Mutating a minibinder against a thiamine pyrophosphate-dependent enzyme

The target was a thiamine pyrophosphate-dependent enzyme from Streptosporangiales, possibly a single domain of it: MTPQPMTPQPMTPQPTIPPTTTPVMNSTEALEALIKCSGHQPVVFTTGYTCRRAYALHDAPNHFYMTGSMGLAGAIGTGLALADPATPVLVVDGDGSLLMNPANSLLATAYDVHNLHHVVLDNGRNESTGGQPTVAAGVRFPHLASGLGYRDARTVNDVHELAGRLGELTRDGGRGPTFTHCPVTDAGAHPGERVDIPLPEISQRLADWLAQHRRGRV

Starting binder: DKMDDFLEAFEKLADGVLSKPDDSVDQDLVDEAIEKLDELLAENLENNDIQALGGVIKMVIEGNPESKKALRVLKHQAPMLKQMYDNQ

Computed backbone of the complex, before any changes:
């Protein structure tokens, strides 16, 4: 999409919904809640600042840092969820990654991958421009996710809502595939650190972690 | 290229596993496919996409008694993965 360097102003009546406010939750606060609430569950972090921030905040064997191509976090998470259907799997993605390849969502929903829980940190960088209501971005993501076949699509606007949601999905056995839209700001967020664990080691340690926890469920 | 080689090997793996008429797994074919996958992973240590995808495929084969279902899902992703790679 080509950016619009000058927005026509003002030409039409204002939308009926209020302007978008700055999100009260930043990316670091969201990731801290995700890490804290995931417990033993695998968490796939998409490439880029999501990986770098998650890694800098807290590393654990159940964290899969997808330090490859953008758009692959969902595929990795779907595979992990299929590998161990008894274990909830969280995927932490960006809004741009979802919009680039929504067909990945259709695979999880078409095959009813019930233990897959998709969390999208929306920093607003890929939002539509011009004439769109500010609330439409939040409505568009949960509405889009429902249309793609997610069983439970919801926006959460602060850390308490996010933590409650994550508890439902992990501890309380919430049935997926689910979609959680998290409006976030990057203002004040941790700059992150380069993930210096090689991907073969990330993969192997997660495989070992799942095998160990599978045995613990006997 | 290396991603094409990986996707071809994955498709052969999936076809071999999925070609059985019942829900059983051809263990000789599974063992052969895992050996080929291990070769590709060893030859592509610096390719994070191949390492991530190959690692997950191994976890599916080794951990899920319903591997046919899981491989069918992942096989549908292969053309999209190739398109993403070709667009880099």
């Amino acid at each position: 999409m080509t950016p619009q360097p000058m927005t026509p102003q003002p030409m039409t009546p204002q939308p009926t919904i209020p302007p978008t406010t700055t999100p009260v939750m930043n990316s670091t606060e969201a990731l801290e809640a995700l890490i804290k609430c995931s417990g033993h569950q695998p968490v796939v972090f998409t490439t880029g600042y999501t990986c770098r921030r998650a890694y800098a905040l807290h590393d654990a064997p159940n964290h899969f840092y997808m330090t490859g191509s953008m758009g692959l976090a969902g595929a990795i998470g779907t595979g992990l969820a299929l590998a161990d259907p008894a274990t909830p799997v969280l995927v932490v993605d960006g809004d741009g990654s979802l919009l680039m390849n929504p067909a990945n969502s259709l695979l999880a929903t078409a095959y009813d991958v019930h233990n897959l829980h998709h969390v999208v940190l929306d920093n607003g960088r890929n939002e539509s421009t011009g004439g769109q209501p500010t609330v439409a971005a939040g409505v568009r993501f949960p509405h889009l996710a429902s249309g793609l076949g997610y069983r439970d699509a919801r926006t959460v606007n602060d850390v308490h809502e996010l933590a409650g949601r994550l508890g439902e999905l992990t501890r309380d056995g919430g049935r997926g595939p689910t979609f959680t839209h998290c409006p976030v700001t990057d203002a004040g967020a941790h700059p992150g650190e380069r993930v210096d664990i090689p991907l073969p080691e990330i993969s192997q340690r997660l495989a070992d972690w799942l095998a160990q926890h599978r045995r613990g469920r006997v | 290229d290396k991603m094409d080689d990986f996707l071809e090997a994955f498709e052969k793996l999936a076809d071999g596993v999925l070609s059985k008429p019942d829900d059983s797994v051809d263990q000789d074919l599974v063992d052969e496919a895992i050996e080929k996958l291990d070769e590709l992973l060893a030859e592509n240590l610096e390719n994070n996409d191949i390492q991530a995808l190959g690692g997950v495929i191994k976890m599916v084969i080794e951990g899920n008694p319903e591997s046919k279902k899981a491989l069918r899902v992942l096989k549908h992703q292969a053309p999209m993965l190739k398109q993403m790679y070709d667009n880099q």

All structures here were computed, and the effects on binding are estimates that no experiment has tested.

1. The first design, N48→Y in the binder's third helix, was predicted to bind more weakly than the starting sequence. N48 had hydrogen-bonded to target T67, including its backbone, and leaned against target L199. Tyrosine kept only the L199 contact, while binder Q51 lost target P200 and binder A52 lost target I76. Those neighboring losses suggest that the ring was too bulky to fit beside the T67 loop.

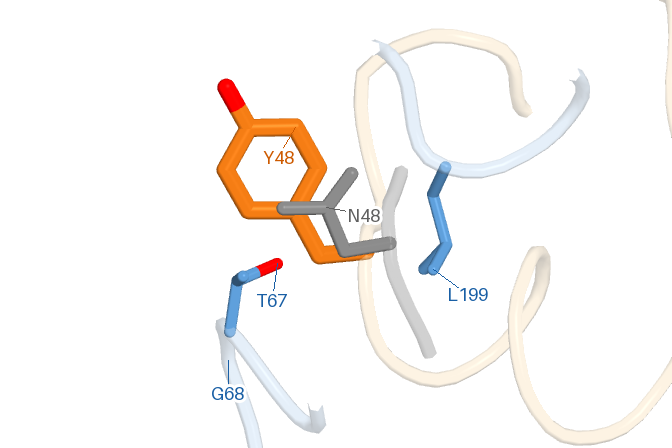
N48→Y near target T67, G68 and L199, with the old side chain gray, the new one orange and the target's residues blue. In every panel, a dashed line is a polar contact in that particular model; the discussion ignores those that don't recur across predictions.

2. With D49→T, also in the third helix, the modelled interface was about as good as before. Aspartate had hydrogen-bonded to both the side chain and backbone of target S69, next to target L72. Threonine still touched both residues but gave up the backbone bond. Any benefit from removing the charge may have been offset by that loss.

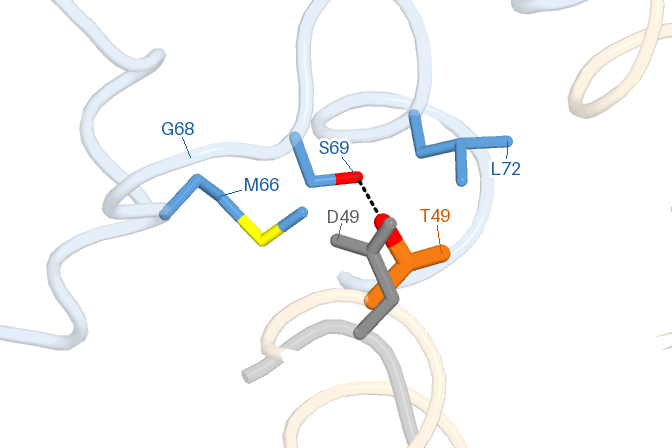
D49→T with target M66, G68, S69 and L72.

3. V60→M, further along that helix, made no real difference to predicted binding. Methionine covered target G79 and A83 just as valine had, so its extra length found no new partner on this stretch of target helix.

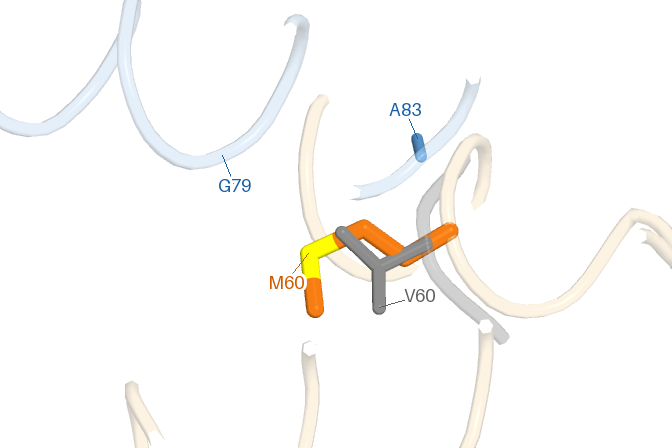
V60→M beside target G79 and A83.

4. The modelled interface improved with Q77→M in the binder's fourth helix, and this design became the running best. Both side chains lay against target A75 and L107, and the only contact change was the loss of a hydrogen bond between binder N48 and target T67. The likely gain was chemical: glutamine had placed a polar amide against a hydrophobic patch, whereas methionine offered similar length and a nonpolar surface.

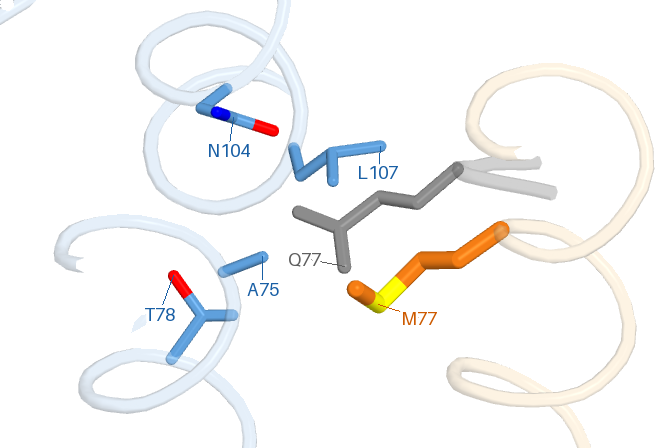
Q77→M among target A75, T78, N104 and L107.

5. Adding G55→Q in the third helix gave a design predicted to bind more weakly than the running best. Glycine had only grazed target S203, and glutamine pressed against it without forming a hydrogen bond. The contacts do not settle the cause, but there may have been too little room for a long polar side chain.

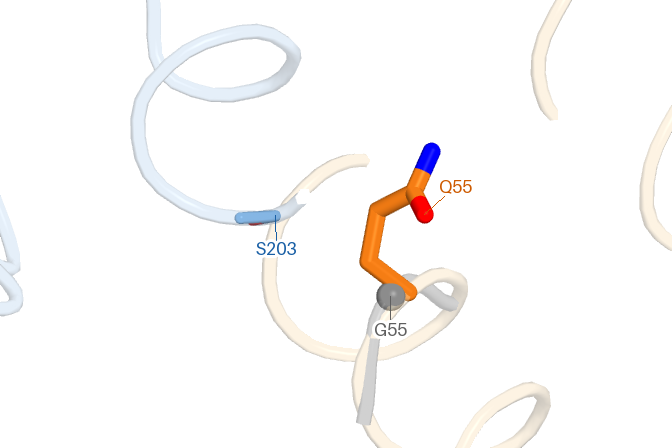
G55→Q opposite target S203.

6. K58→R left predicted binding essentially unchanged. This third-helix lysine had just skimmed target Q204, and arginine made no lasting contact with the target. Binder M84 picked up target N104 elsewhere, to no evident benefit.

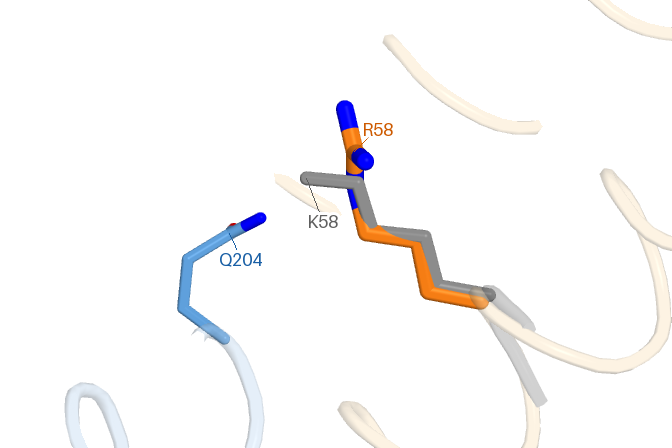
K58→R near target Q204.

7. The design carrying V56→Y came out level with the running best in predicted binding. Valine had rested on target I76, G79 and L80 from the middle of the third helix. Tyrosine traded L80 for A75. Around it, binder K69 gained contacts with target L82 and Y111, while binder L53 lost target I76. The ring apparently redistributed the packing without improving it.

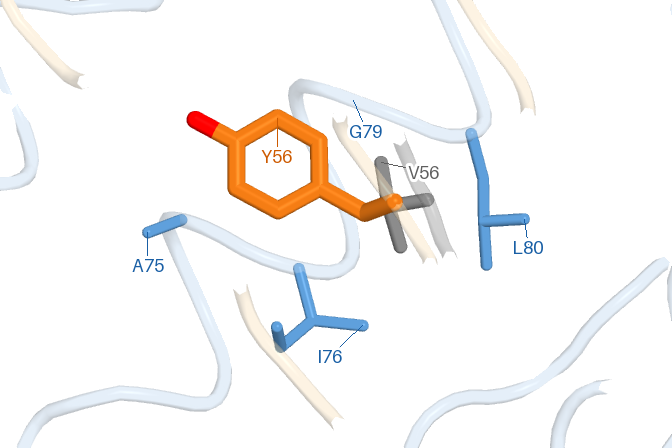
V56→Y against target A75, I76, G79 and L80.

8. D49→N was predicted to bind much more tightly, and it joined M77 in the running best. Asparagine preserved both the side-chain and backbone hydrogen bonds to target S69 and stayed against target L72, though it no longer touched target G68. Further away, binder V60 gained target G79 and L82, and binder N64 reached target P85. A neutral amide probably cost less to bury beside L72 than a charged carboxylate. Threonine had also removed the charge, but without keeping the backbone bond, so the site seemed to want both features together.

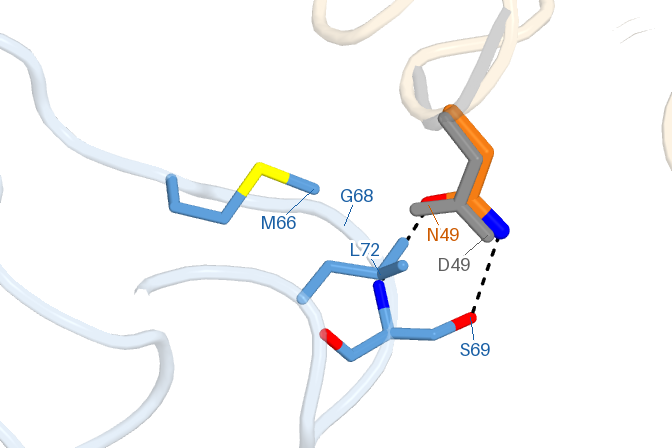
D49→N with target M66, G68, S69 and L72.

9. The modelled interface neither improved nor deteriorated with K69→I in the fourth helix. Lysine had lain along target L82 and Y111 and hydrogen-bonded to the backbone of target Y111 and D112. Isoleucine retained only the contact with Y111. Those bonds evidently added little, perhaps because water could satisfy the same groups.

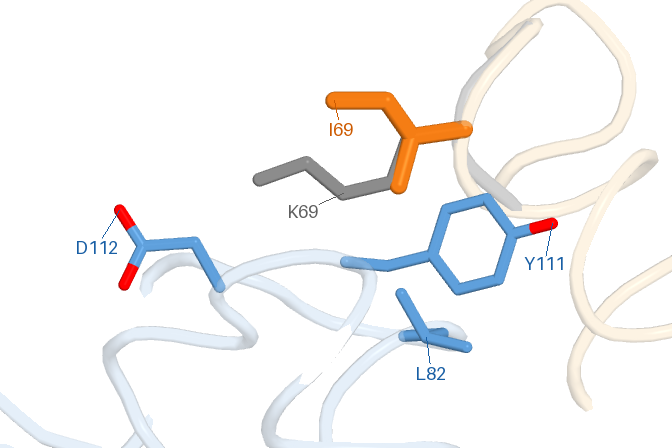
K69→I near target L82, Y111 and D112.

10. N48→A had little effect on predicted binding. Alanine gave up the hydrogen bond to the backbone of target T67 and only brushed that loop and target L199, and binder A52 lost L199 too. Since the bond proved dispensable in the model, tyrosine's earlier trouble at this position was more plausibly a matter of size.

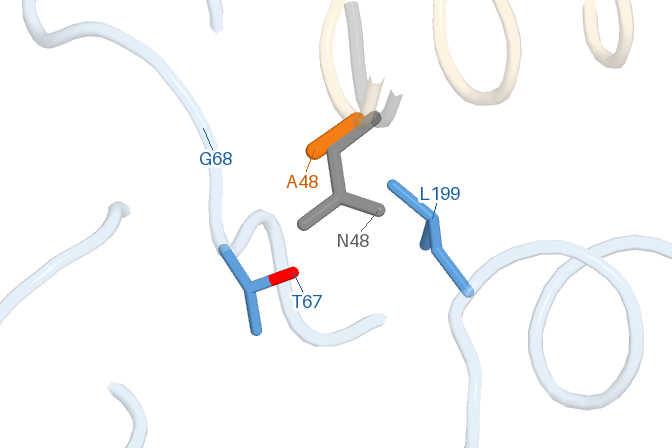
N48→A beside target T67, G68 and L199.

11. For Q51→R, in the third helix, the binding prediction held steady. Glutamine had touched target L199 and P200, and arginine kept P200 alone. Neither side chain made a hydrogen bond to the target, which fits a position contributing only light packing.

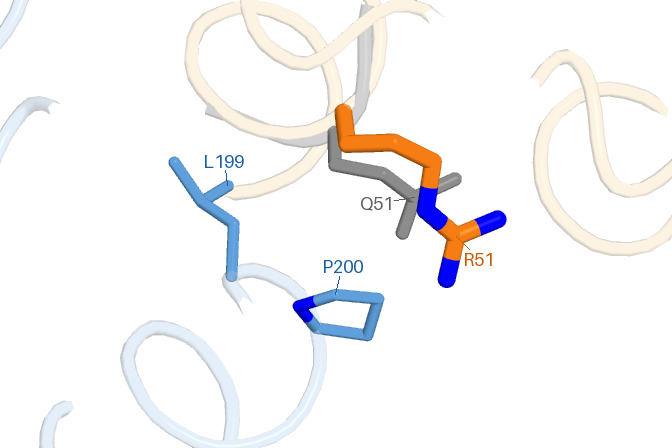
Q51→R next to target L199 and P200.

12. G63→Y, at the end of the third helix, was predicted to bind about as well as the running best. Glycine had hardly reached target A83 and R214. Tyrosine spread across target A83, L210, A211 and R214, with a hydrogen bond to the backbone of target A207 and another from its own backbone to R214. The contacts do not explain why this larger footprint brought no gain.

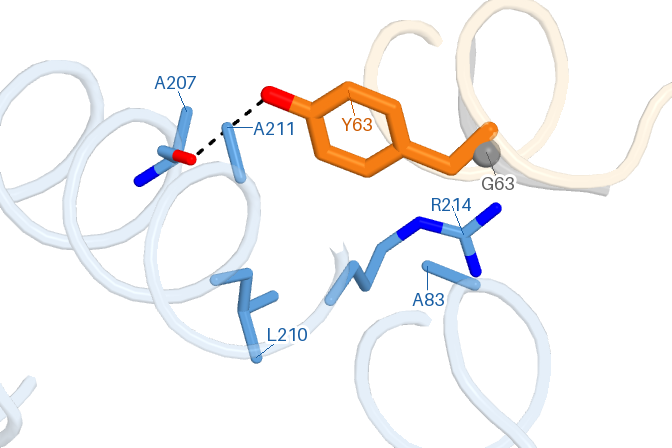
G63→Y among target A83, A207, L210, A211 and R214.

13. Predicted binding stayed much the same after L45→D, in the loop before the third helix. Leucine had rested against target P200, which aspartate scarcely reached. Binder A52 also lost target L199, and binder L53 lost target I76. The leucine contact seemed peripheral enough that a charged residue could replace it.

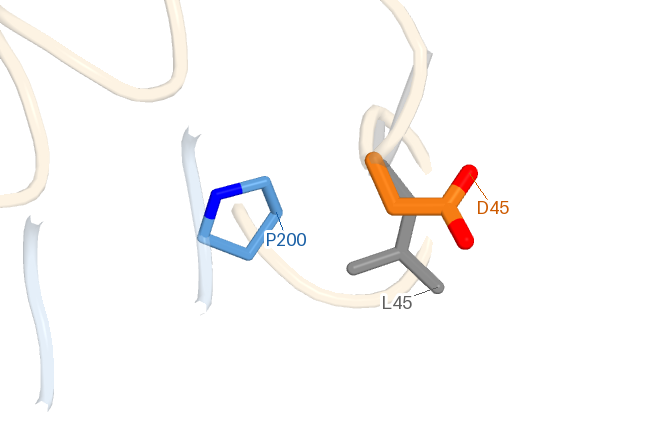
L45→D near target P200.

14. N48→D produced no appreciable shift in the modelled interface's quality. Aspartate stayed against target L199 and hydrogen-bonded to the side chain of target T67 instead of its backbone. Unlike neighboring position 49, this position seemed indifferent to the choice between amide and carboxylate.

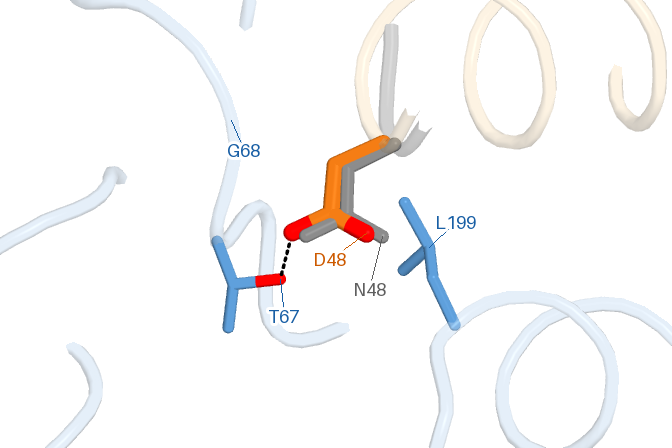
N48→D beside target T67, G68 and L199.

15. K58→R, now in a binder containing N49, again made no difference to predicted binding. As before, lysine's faint touch on target Q204 disappeared and arginine found no stable partner, suggesting that the position lay outside the working interface.

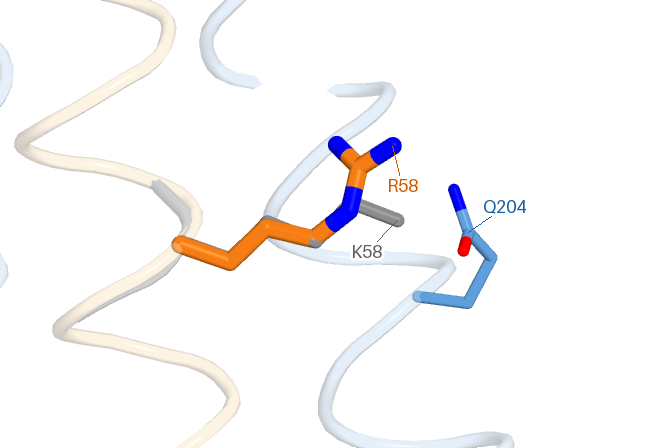
K58→R and target Q204, in the binder containing N49.

16. With A52→M in the third helix, predicted binding was on a par with the running best. Alanine had nestled among target F64, M66, I76 and L199. Methionine kept all but I76 and extended to target T67 and G68, while binder L53 also lost I76. Contact gained with the loop may have balanced contact lost with the helix.

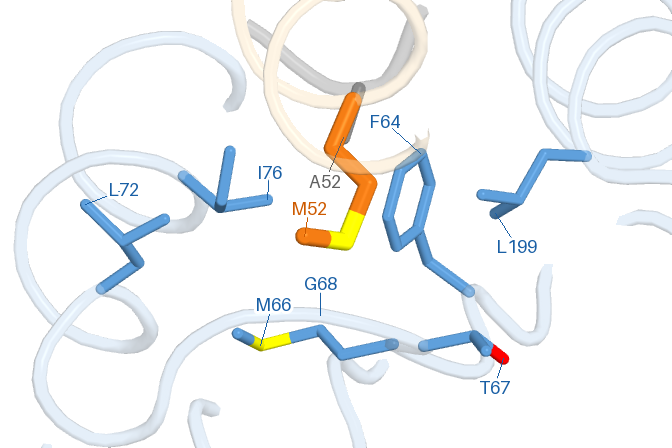
A52→M among target F64, M66, T67, G68, L72, I76 and L199.

17. The modelled interface deteriorated sharply with M77→R. Methionine had fitted against target A75, T78 and L107, but arginine held on to L107 alone. The disturbance reached the third helix, where binder N49 lost its bond to the backbone of target S69 and binder A52 and L53 both lost target I76. A charged group probably could not settle into this hydrophobic patch, consistent with the order of preference there: methionine, then glutamine, then arginine.

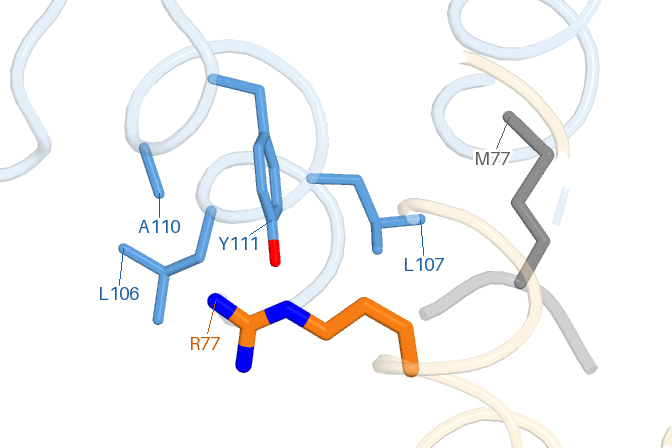
M77→R with target L106, L107, A110 and Y111, the old binder laid onto the new pose.

18. M59→I in the third helix gave a design with roughly unchanged predicted binding. Methionine had touched target L80, S203 and A207, and isoleucine kept L80 and A207. Binder Q51 lost target L199, and binder A52 and L53 lost target I76, at no apparent cost. Either hydrophobic side chain seemed adequate here.

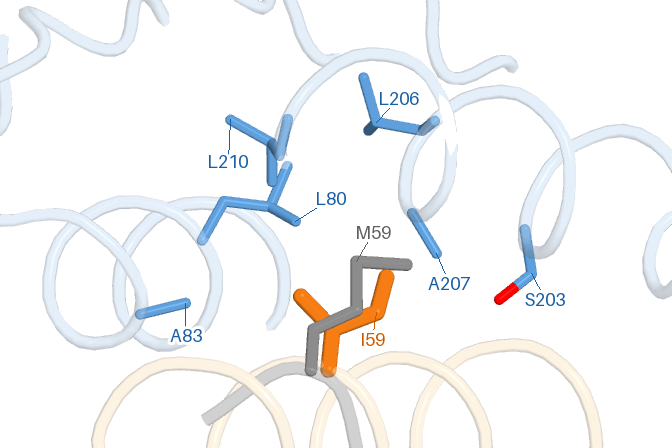
M59→I among target L80, A83, S203, L206, A207 and L210.

The best design overall was design 8, which carried Q77→M and D49→N. It was predicted to bind much more tightly than the starting binder, and its interface was modelled with confidence.

Final sequence: DKMDDFLEAFEKLADGVLSKPDDSVDQDLVDEAIEKLDELLAENLENNNIQALGGVIKMVIEGNPESKKALRVLKHMAPMLKQMYDNQ

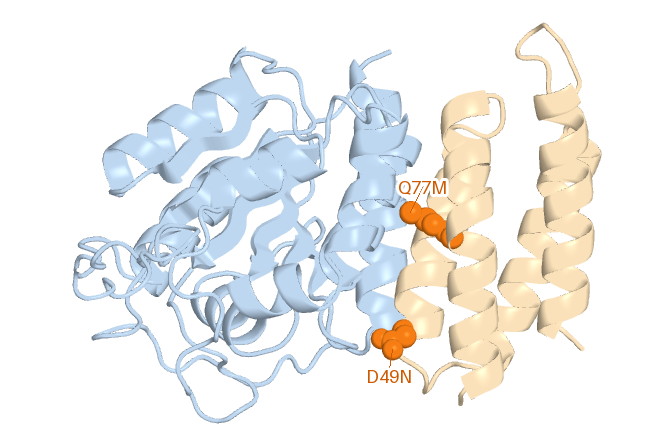
The final complex, with the target pale blue, the binder pale orange and the side chains that differ from the start as orange spheres.

For this target, the predictions favored a largely hydrophobic face on the binder's third and fourth helices, with a neutral polar anchor near one end. The anchor was binder position 49, where asparagine could hydrogen-bond to both the side chain and backbone of target S69 without bringing a charge against target L72. The other decisive position was binder 77, where a flexible, nonpolar methionine suited target A75, T78 and L107.

Around these, binder A52, L53, V56, M59 and V60 covered target F64, M66, the helix from I76 to A83, and L199 and A207. Binder A70, V73 and H76 met target L82, L107 and Y111, though those binder positions were never varied. The models accepted other hydrophobic or aromatic residues at binder 52, 56, 59 and 60, but gave no reward for extra bulk. Binder 45, 51, 58, 63 and 69 also tolerated the substitutions tried, whether contacts were added or removed.

The predictions argued most strongly against arginine at binder 77. They also favored keeping glycine over glutamine at binder 55, opposite target S203, and a small or medium side chain over tyrosine at binder 48. In these models, matching polarity to the target surface at contacts that already existed did more than enlarging the interface.